Designing a minibinder against a DUF1508 domain-containing protein

The binder covers a stretch of beta strands and neighbouring loops on a DUF1508 domain-containing protein. This surface carries many lysines and arginines, mixed with threonines, serines, and a few acidic and nonpolar residues.

The target sequence: MLPIEEGINMAGKFEIYKDKKGEFRFRLKASNGQIILASEGYKTKQSCNNGITSVMKNAGSEKSFVTKETKTGSRFNMISRNKQVIGTSQTYKSKASRNNGIASVGRNAPGAKIDDTTA

The starting minibinder, 78 residues long: QRKLSDQEAFNIMMRLIDSGNSTKAELAAAARELAREYGVDADRIEREYSKLDRGSRESAIDVLAYYVDKIAELAAKQ

Structure prediction before any mutation:
Amino acid sequence: MLPIEEGINMAGKFEIYKDKKGEFRFRLKASNGQIILASEGYKTKQSCNNGITSVMKNAGSEKSFVTKETKTGSRFNMISRNKQVIGTSQTYKSKASRNNGIASVGRNAPGAKIDDTTA
Amino acid sequence: QRKLSDQEAFNIMMRLIDSGNSTKAELAAAARELAREYGVDADRIEREYSKLDRGSRESAIDVLAYYVDKIAELAAKQ
């Protein structure tokens, strides 16, 4: 039995950072510290925060994920409402593991704290 | 030759992105350097990639993910 209401924290953390070219990026980390979604680069912090908000709002919707199958494995991109790629996952060895990764984004993104390391 | 686990491959991908490689050309160049490190033929990977019909909307991250994943696959077979 999993008593979710008794303080099991399934929420993860978004980290905002600047890459070496000065573009803003975010990562979603699961509660176990694993990076489960890595964003595209944004020229402004506001665009980066809009991307985080989009992940938080849409992570529970299957329509927000596009799966990619290759000879090397299975991964997903998360997309915005206008079909722009917000972020990408690692490559999983199986579709089942990829689907668990999608579910992990859905469990970790809503309510996640934002750690803005550029502030 | 050294193996790359899926998590190690993803961490390497994140490091290359974080160093400011943002265009497809920059990411491909970084991926070629990685291929050399693992003793993998980068020209083979590039030729195989160029034969795929991936469309014009493919992101730079998709290019990098393909290369890193292929490097991991080929390194494991050596």

Every structure and binding outcome here is predicted by computation, and none is measured. The binder meets the target mainly through helices 1 and 5. Each mutant is made from, and compared with, the best binder so far, which we call the parent sequence.

Does A9M leave predicted binding unchanged? No, it goes up by a large margin. The binder's A9, in helix 1, has no lasting contact with the target, whereas methionine reaches target T72 and T91. Its long, flexible side chain plausibly fills a space beside their methyl groups. The whole binder also shifts, gaining a hydrogen bond from its N21 to target K21 and losing one from its Q7 to target Q34, among other changes, so the benefit may not be purely local. A9M joins the parent sequence.

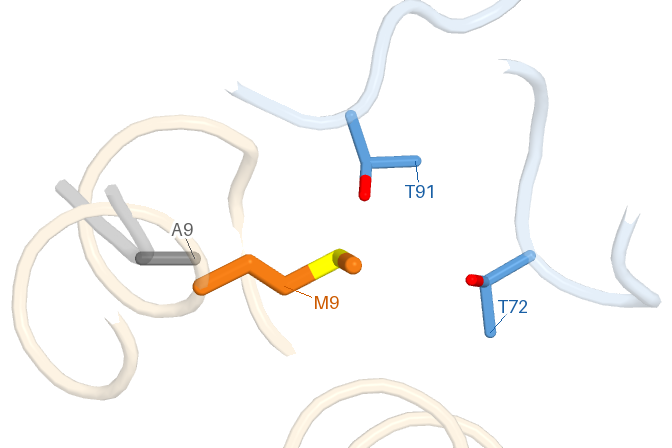
A9M is shown with the old side chain in gray, the new one in orange, and target T72 and T91 in blue. The close-ups each come from a single predicted structure, whose polar contacts are dashed; the discussion ignores those that don't recur across predictions.

Give a verdict on I17L: tighter, looser, or the same predicted binding? Looser. Isoleucine at this helix 1 position rests against target R25, while leucine is left with a backbone hydrogen bond to it. Binder M9 also slips off target T91. The two side chains are the same size but branch at different carbons, which suggests that shape matters here. We keep I17.

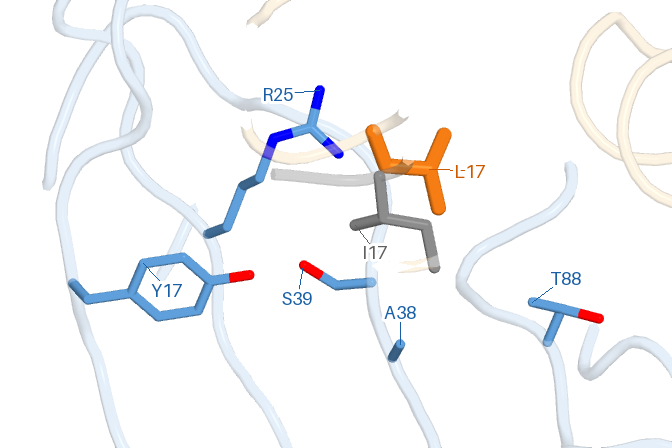
I17L is shown with target Y17, R25, A38, S39 and T88.

Is the effect of D6Q+I17E+E26L on predicted affinity positive, negative, or null? Strongly negative. No reliable bound arrangement emerges, so we can reason only from what is removed. Binder D6 in helix 1 and E26 in helix 2 form salt bridges with target K93 and K21, respectively. Both charges disappear, and a new one replaces the isoleucine lying against target R25. Any of these could be responsible, and none is kept.

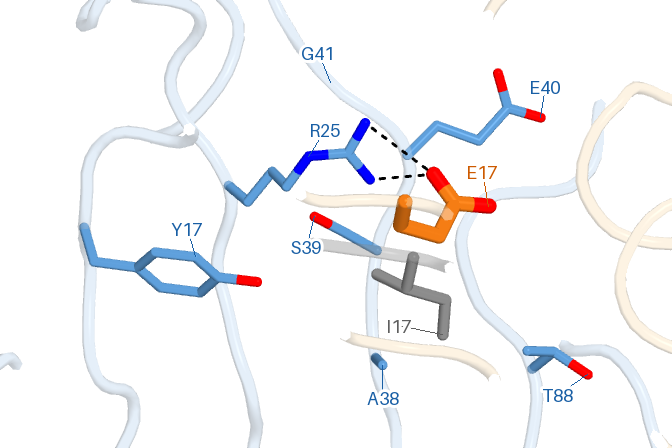
I17E is shown among target Y17, R25, A38, E40 and T88.

Is binding expected to stay the same with D18A+D62W+D69T? No, it drops sharply, and the mutant cannot be placed on the target with confidence. In the parent sequence, D18 of helix 1 hydrogen bonds to target Y17 and pairs with target R27. On helix 5, binder D62 engages target R75 and N77, and binder D69 hydrogen bonds to target T70 and T72. Removing these carboxylates together probably strips away too much polar recognition, so the aspartates stay.

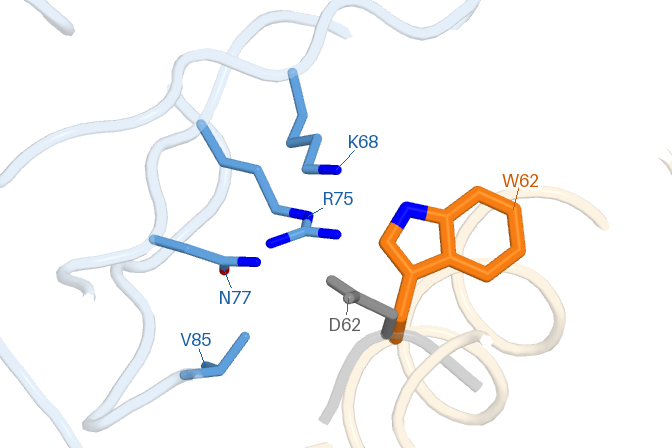
D62W, laid onto the parent sequence's pose, is shown with target K68, R75, N77 and V85.

Should we expect I61Q to bind tighter, looser, or the same? Much looser, by prediction. The binder's I61, in helix 5, nestles against target E40, V85, G87 and T88. Glutamine retains only T88, and binder M9 loses target T91. An amide seems a poor substitute for a branched hydrocarbon in this spot, where it may shed water without finding partners. The swap is dropped.

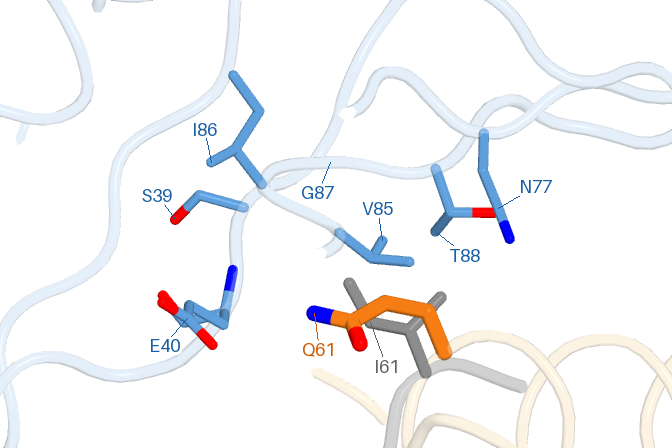
I61Q is shown with target E40, V85, G87 and T88.

Is the computed effect of I61L+Y66F on affinity positive, negative, or null? Positive. Leucine keeps position 61 nonpolar and still touches target E40, G87 and T88, though it gives up V85. Binder position 66, also in helix 5, has no persistent target contact with either ring. The contacts do not explain the gain, and we cannot credit either swap alone. Both enter the parent sequence.

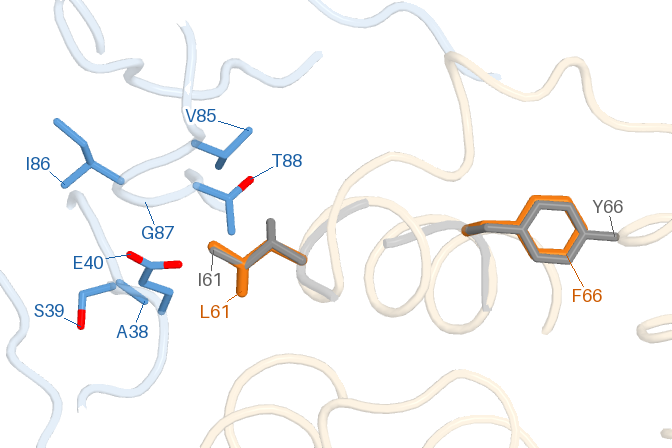
I61L+Y66F is shown with target E40, V85, G87 and T88.

Does E26H+L61N+A72H leave modelled binding where it was? No, it falls a long way. Histidine 26 only grazes target K21, where glutamate made a salt bridge. Asparagine 61 hydrogen bonds to target E40 and the backbone of target A38 and S39, but no longer lies against G87. Histidine 72, in helix 5, settles onto target T72. The new contacts apparently fail to repay the lost charge pair and nonpolar packing, and the parent sequence stands.

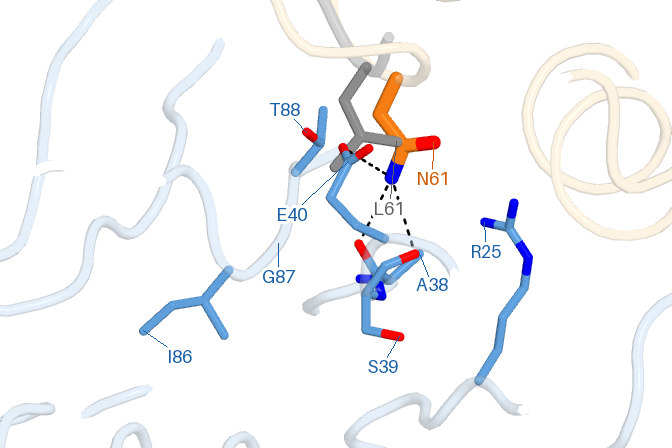
L61N is shown with target A38, S39, E40, G87 and T88.

What is your verdict on D6P+K24P: tighter, looser, or the same? The prediction is looser. Proline 6 still touches target K93 but cannot make the aspartate's salt bridge, and binder N21 loses its hydrogen bond to target K21. Binder position 24 has no regular target contact before or after. Proline restricts the backbone, so it may also disturb helix 1 or helix 2. Neither swap goes forward.

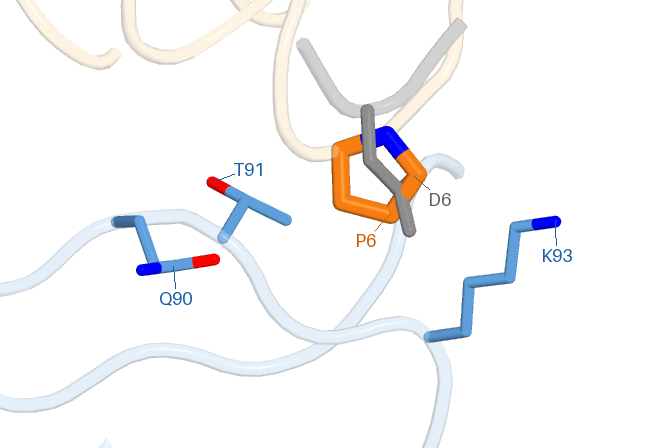
D6P is shown with target Q90, T91 and K93.

Does G20E+E26P+D62N have a positive, negative, or null effect on predicted affinity? A very negative one, with no dependable complex to inspect. The binder's loop residue G20 only brushes target D19, K21 and R25, but glycine may permit a turn that glutamate resists. The other swaps remove the charges that pair with target K21 and R75. We cannot separate backbone strain from lost attraction, and we keep none of the swaps.

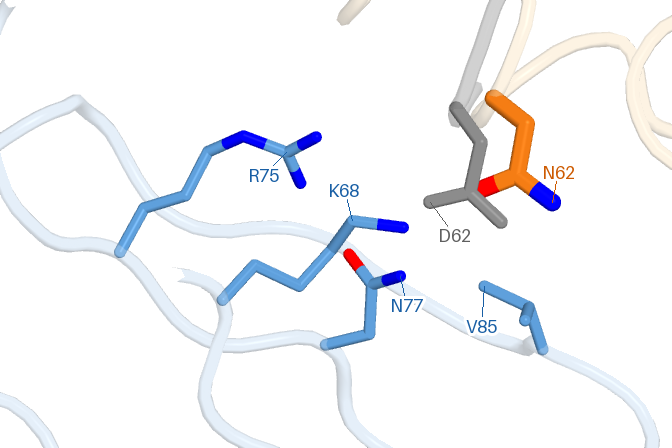
D62N is shown with target K68, R75, N77 and V85.

Does K3E leave predicted binding unchanged? Yes, essentially. Neither lysine nor glutamate at this loop position near the binder's N terminus holds a contact with the target. The salt bridge between binder D6 and target K93 lapses, with little net consequence. The parent sequence stays as it is.

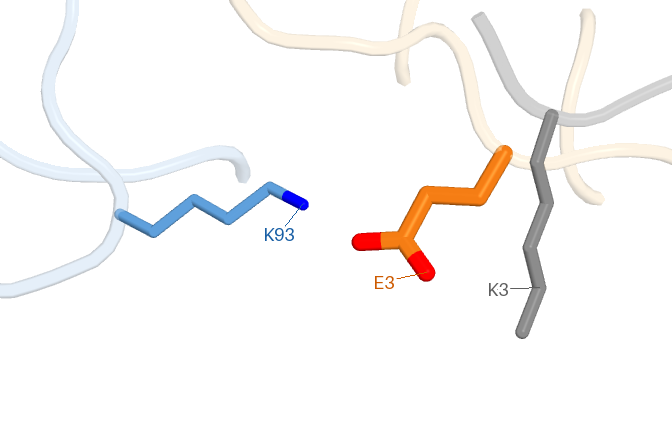
K3E is shown with target K93.

Is S19Q+S59W+D69W modelled to bind tighter, looser, or the same? Far looser. Binder position 19, in helix 1, remains at the fringe of target K20 and K21. In the loop before helix 5, serine 59 touches only target V85, while tryptophan also spreads over V66, K68, N77 and I79. Tryptophan 69 lies against target T72 and T91 and keeps a hydrogen bond to T72, but loses the one to T70. Meanwhile binder M9 and M13 come away from target T91 and Q90. Perhaps the bulky rings win their contacts at the expense of the existing fit. This mutant is set aside.

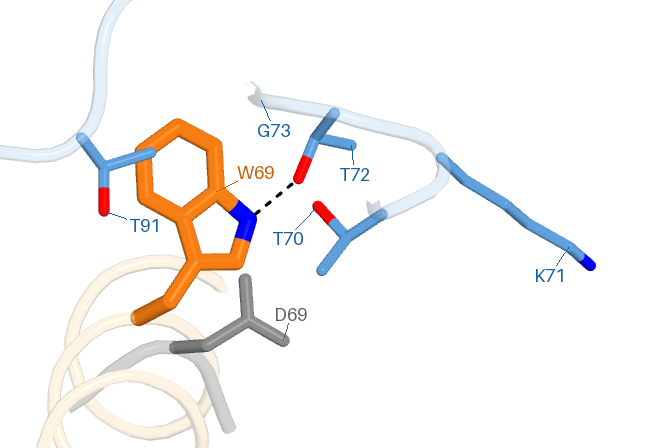
D69W is shown with target T70, K71, T72 and T91.

Is the expected effect of L61R on affinity positive, negative, or null? Heavily negative. Arginine makes a salt bridge with target E40 and still touches T88, but leucine's packing against E40 and G87 is gone. Although new contacts form elsewhere, binder D6 and M9 lose target K93 and T91. As with glutamine and asparagine, the likely lesson is that this site prefers a compact nonpolar group, even with an acid next door. We keep L61.

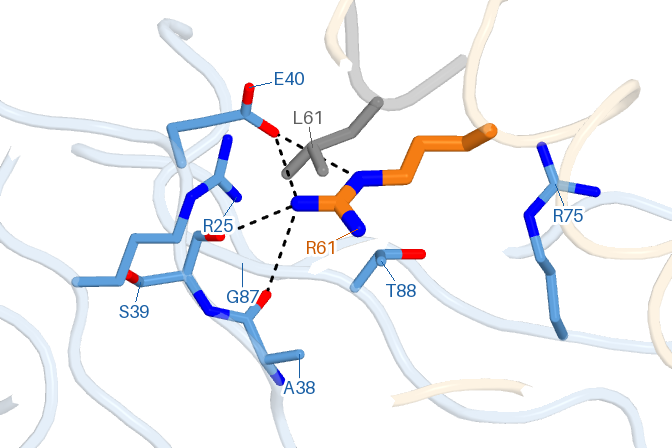
L61R is shown with target R25, E40, R75, G87 and T88.

Is predicted binding unchanged by K3E+S56D? Yes, it is about the same. Binder position 3 again makes no lasting contact. Serine 56 in helix 4 has none either, while aspartate there forms a salt bridge with target K68. Such a pair may earn little if water already satisfies both charges. The mutant is not adopted.

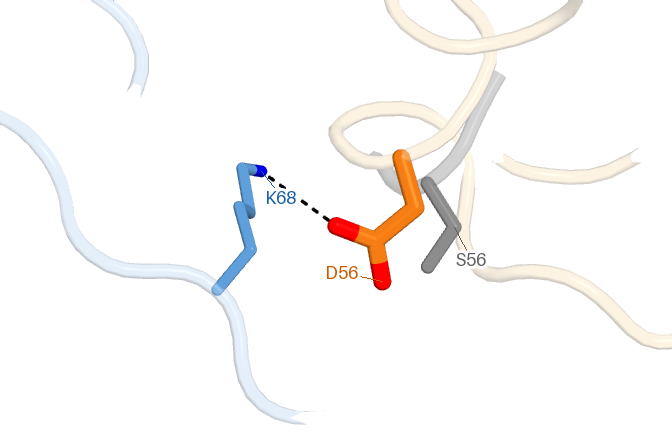
S56D is shown with target K68.

Give a verdict on K3E+S59F+L64I: tighter, looser, or the same computed binding? Tighter. Phenylalanine 59 covers target Q84 as well as V85, which the serine already touched, and binder D62 gains a salt bridge with target K68. Binder positions 3 and 64, the latter in helix 5, hold no target contact before or after. Since K3E alone changes little, the ring is a tempting explanation, but L64I could help by adjusting the binder's own packing. All three swaps pass into the parent sequence.

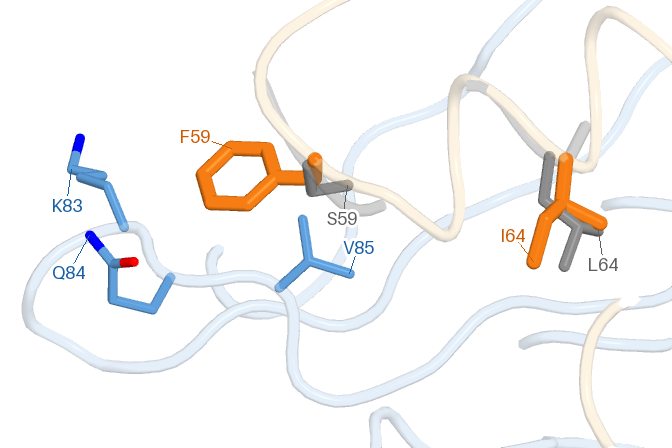
S59F+L64I is shown with target K83, Q84 and V85.

Is S19E+D69T positive, negative, or null for predicted affinity? Negative. Glutamate 19, like the serine, scarcely reaches target K20 and K21, so its charge finds no firm partner. Binder D69 hydrogen bonds to target T70 and T72, including the backbone of T72, whereas threonine merely leans on T70. Losing that network is the likelier cause, although binder D6 also loses its salt bridge and binder M13 its packing. Neither swap is kept.

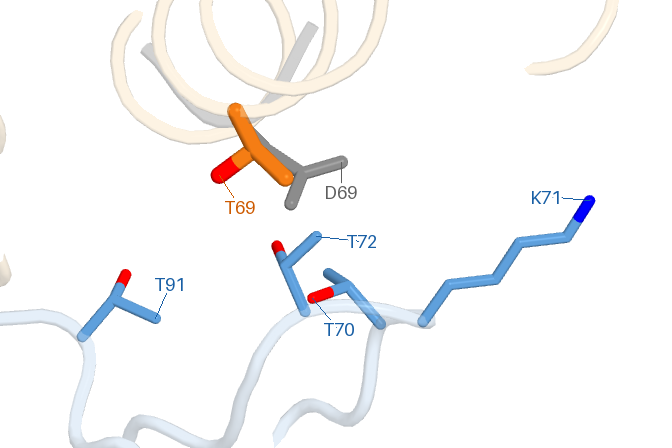
D69T is shown with target T70, K71, T72 and T91.

Does D18I+S19R+F59W leave expected binding unchanged? No, it goes down steeply, and no trustworthy binding pose remains. Isoleucine cannot reproduce the side-chain hydrogen bond from binder D18 to target Y17. Arginine 19 would bring positive charge near target K20 and K21, and tryptophan may be too large where phenylalanine meets target Q84 and V85. These possibilities cannot be told apart, and the parent sequence is retained.

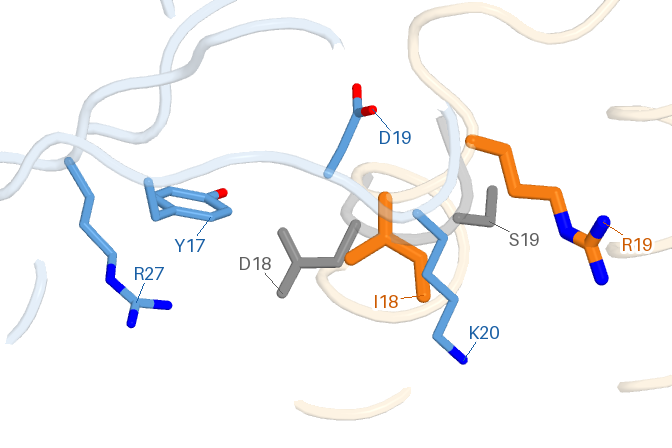
D18I+S19R, laid onto the parent sequence's pose, is shown with target Y17, D19, K20 and R27.

The best design overall carries K3E+A9M+S59F+I61L+L64I+Y66F. It is predicted to bind far better than the starting design, and its interface is modelled with confidence.

Its sequence: QRELSDQEMFNIMMRLIDSGNSTKAELAAAARELAREYGVDADRIEREYSKLDRGSREFALDVIAFYVDKIAELAAKQ

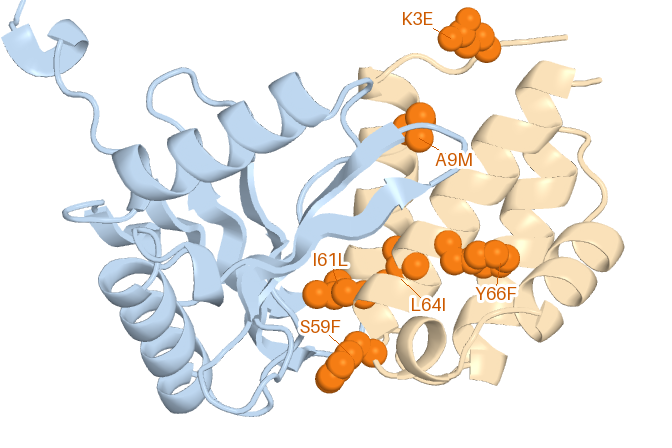
The whole final complex is shown with the target in pale blue, the binder in pale orange, and the side chains that differ from the start as orange spheres.

So what does this target want from a binder? The predictions favor well-fitted nonpolar side chains: methionine at binder position 9 against target T72 and T91, isoleucine at 17 against target R25, and leucine or isoleucine at 61 against target E40, G87 and T88. Phenylalanine at 59, over target Q84 and V85, also appears welcome, though it is never tested alone.

Around these, the predictions favor keeping the binder's acidic residues that have definite partners: D18 with target Y17, E26 with target K21, D62 with target K68, R75 and N77, and D69 with target T70 and T72. That evidence comes from combined swaps, so their individual worth is uncertain. The predictions disfavor polar or charged side chains at position 61 and, less conclusively, prolines in the helices and tryptophans at 59, 62 or 69. A new hydrogen bond or salt bridge is not enough to raise predicted affinity, especially when it costs good packing.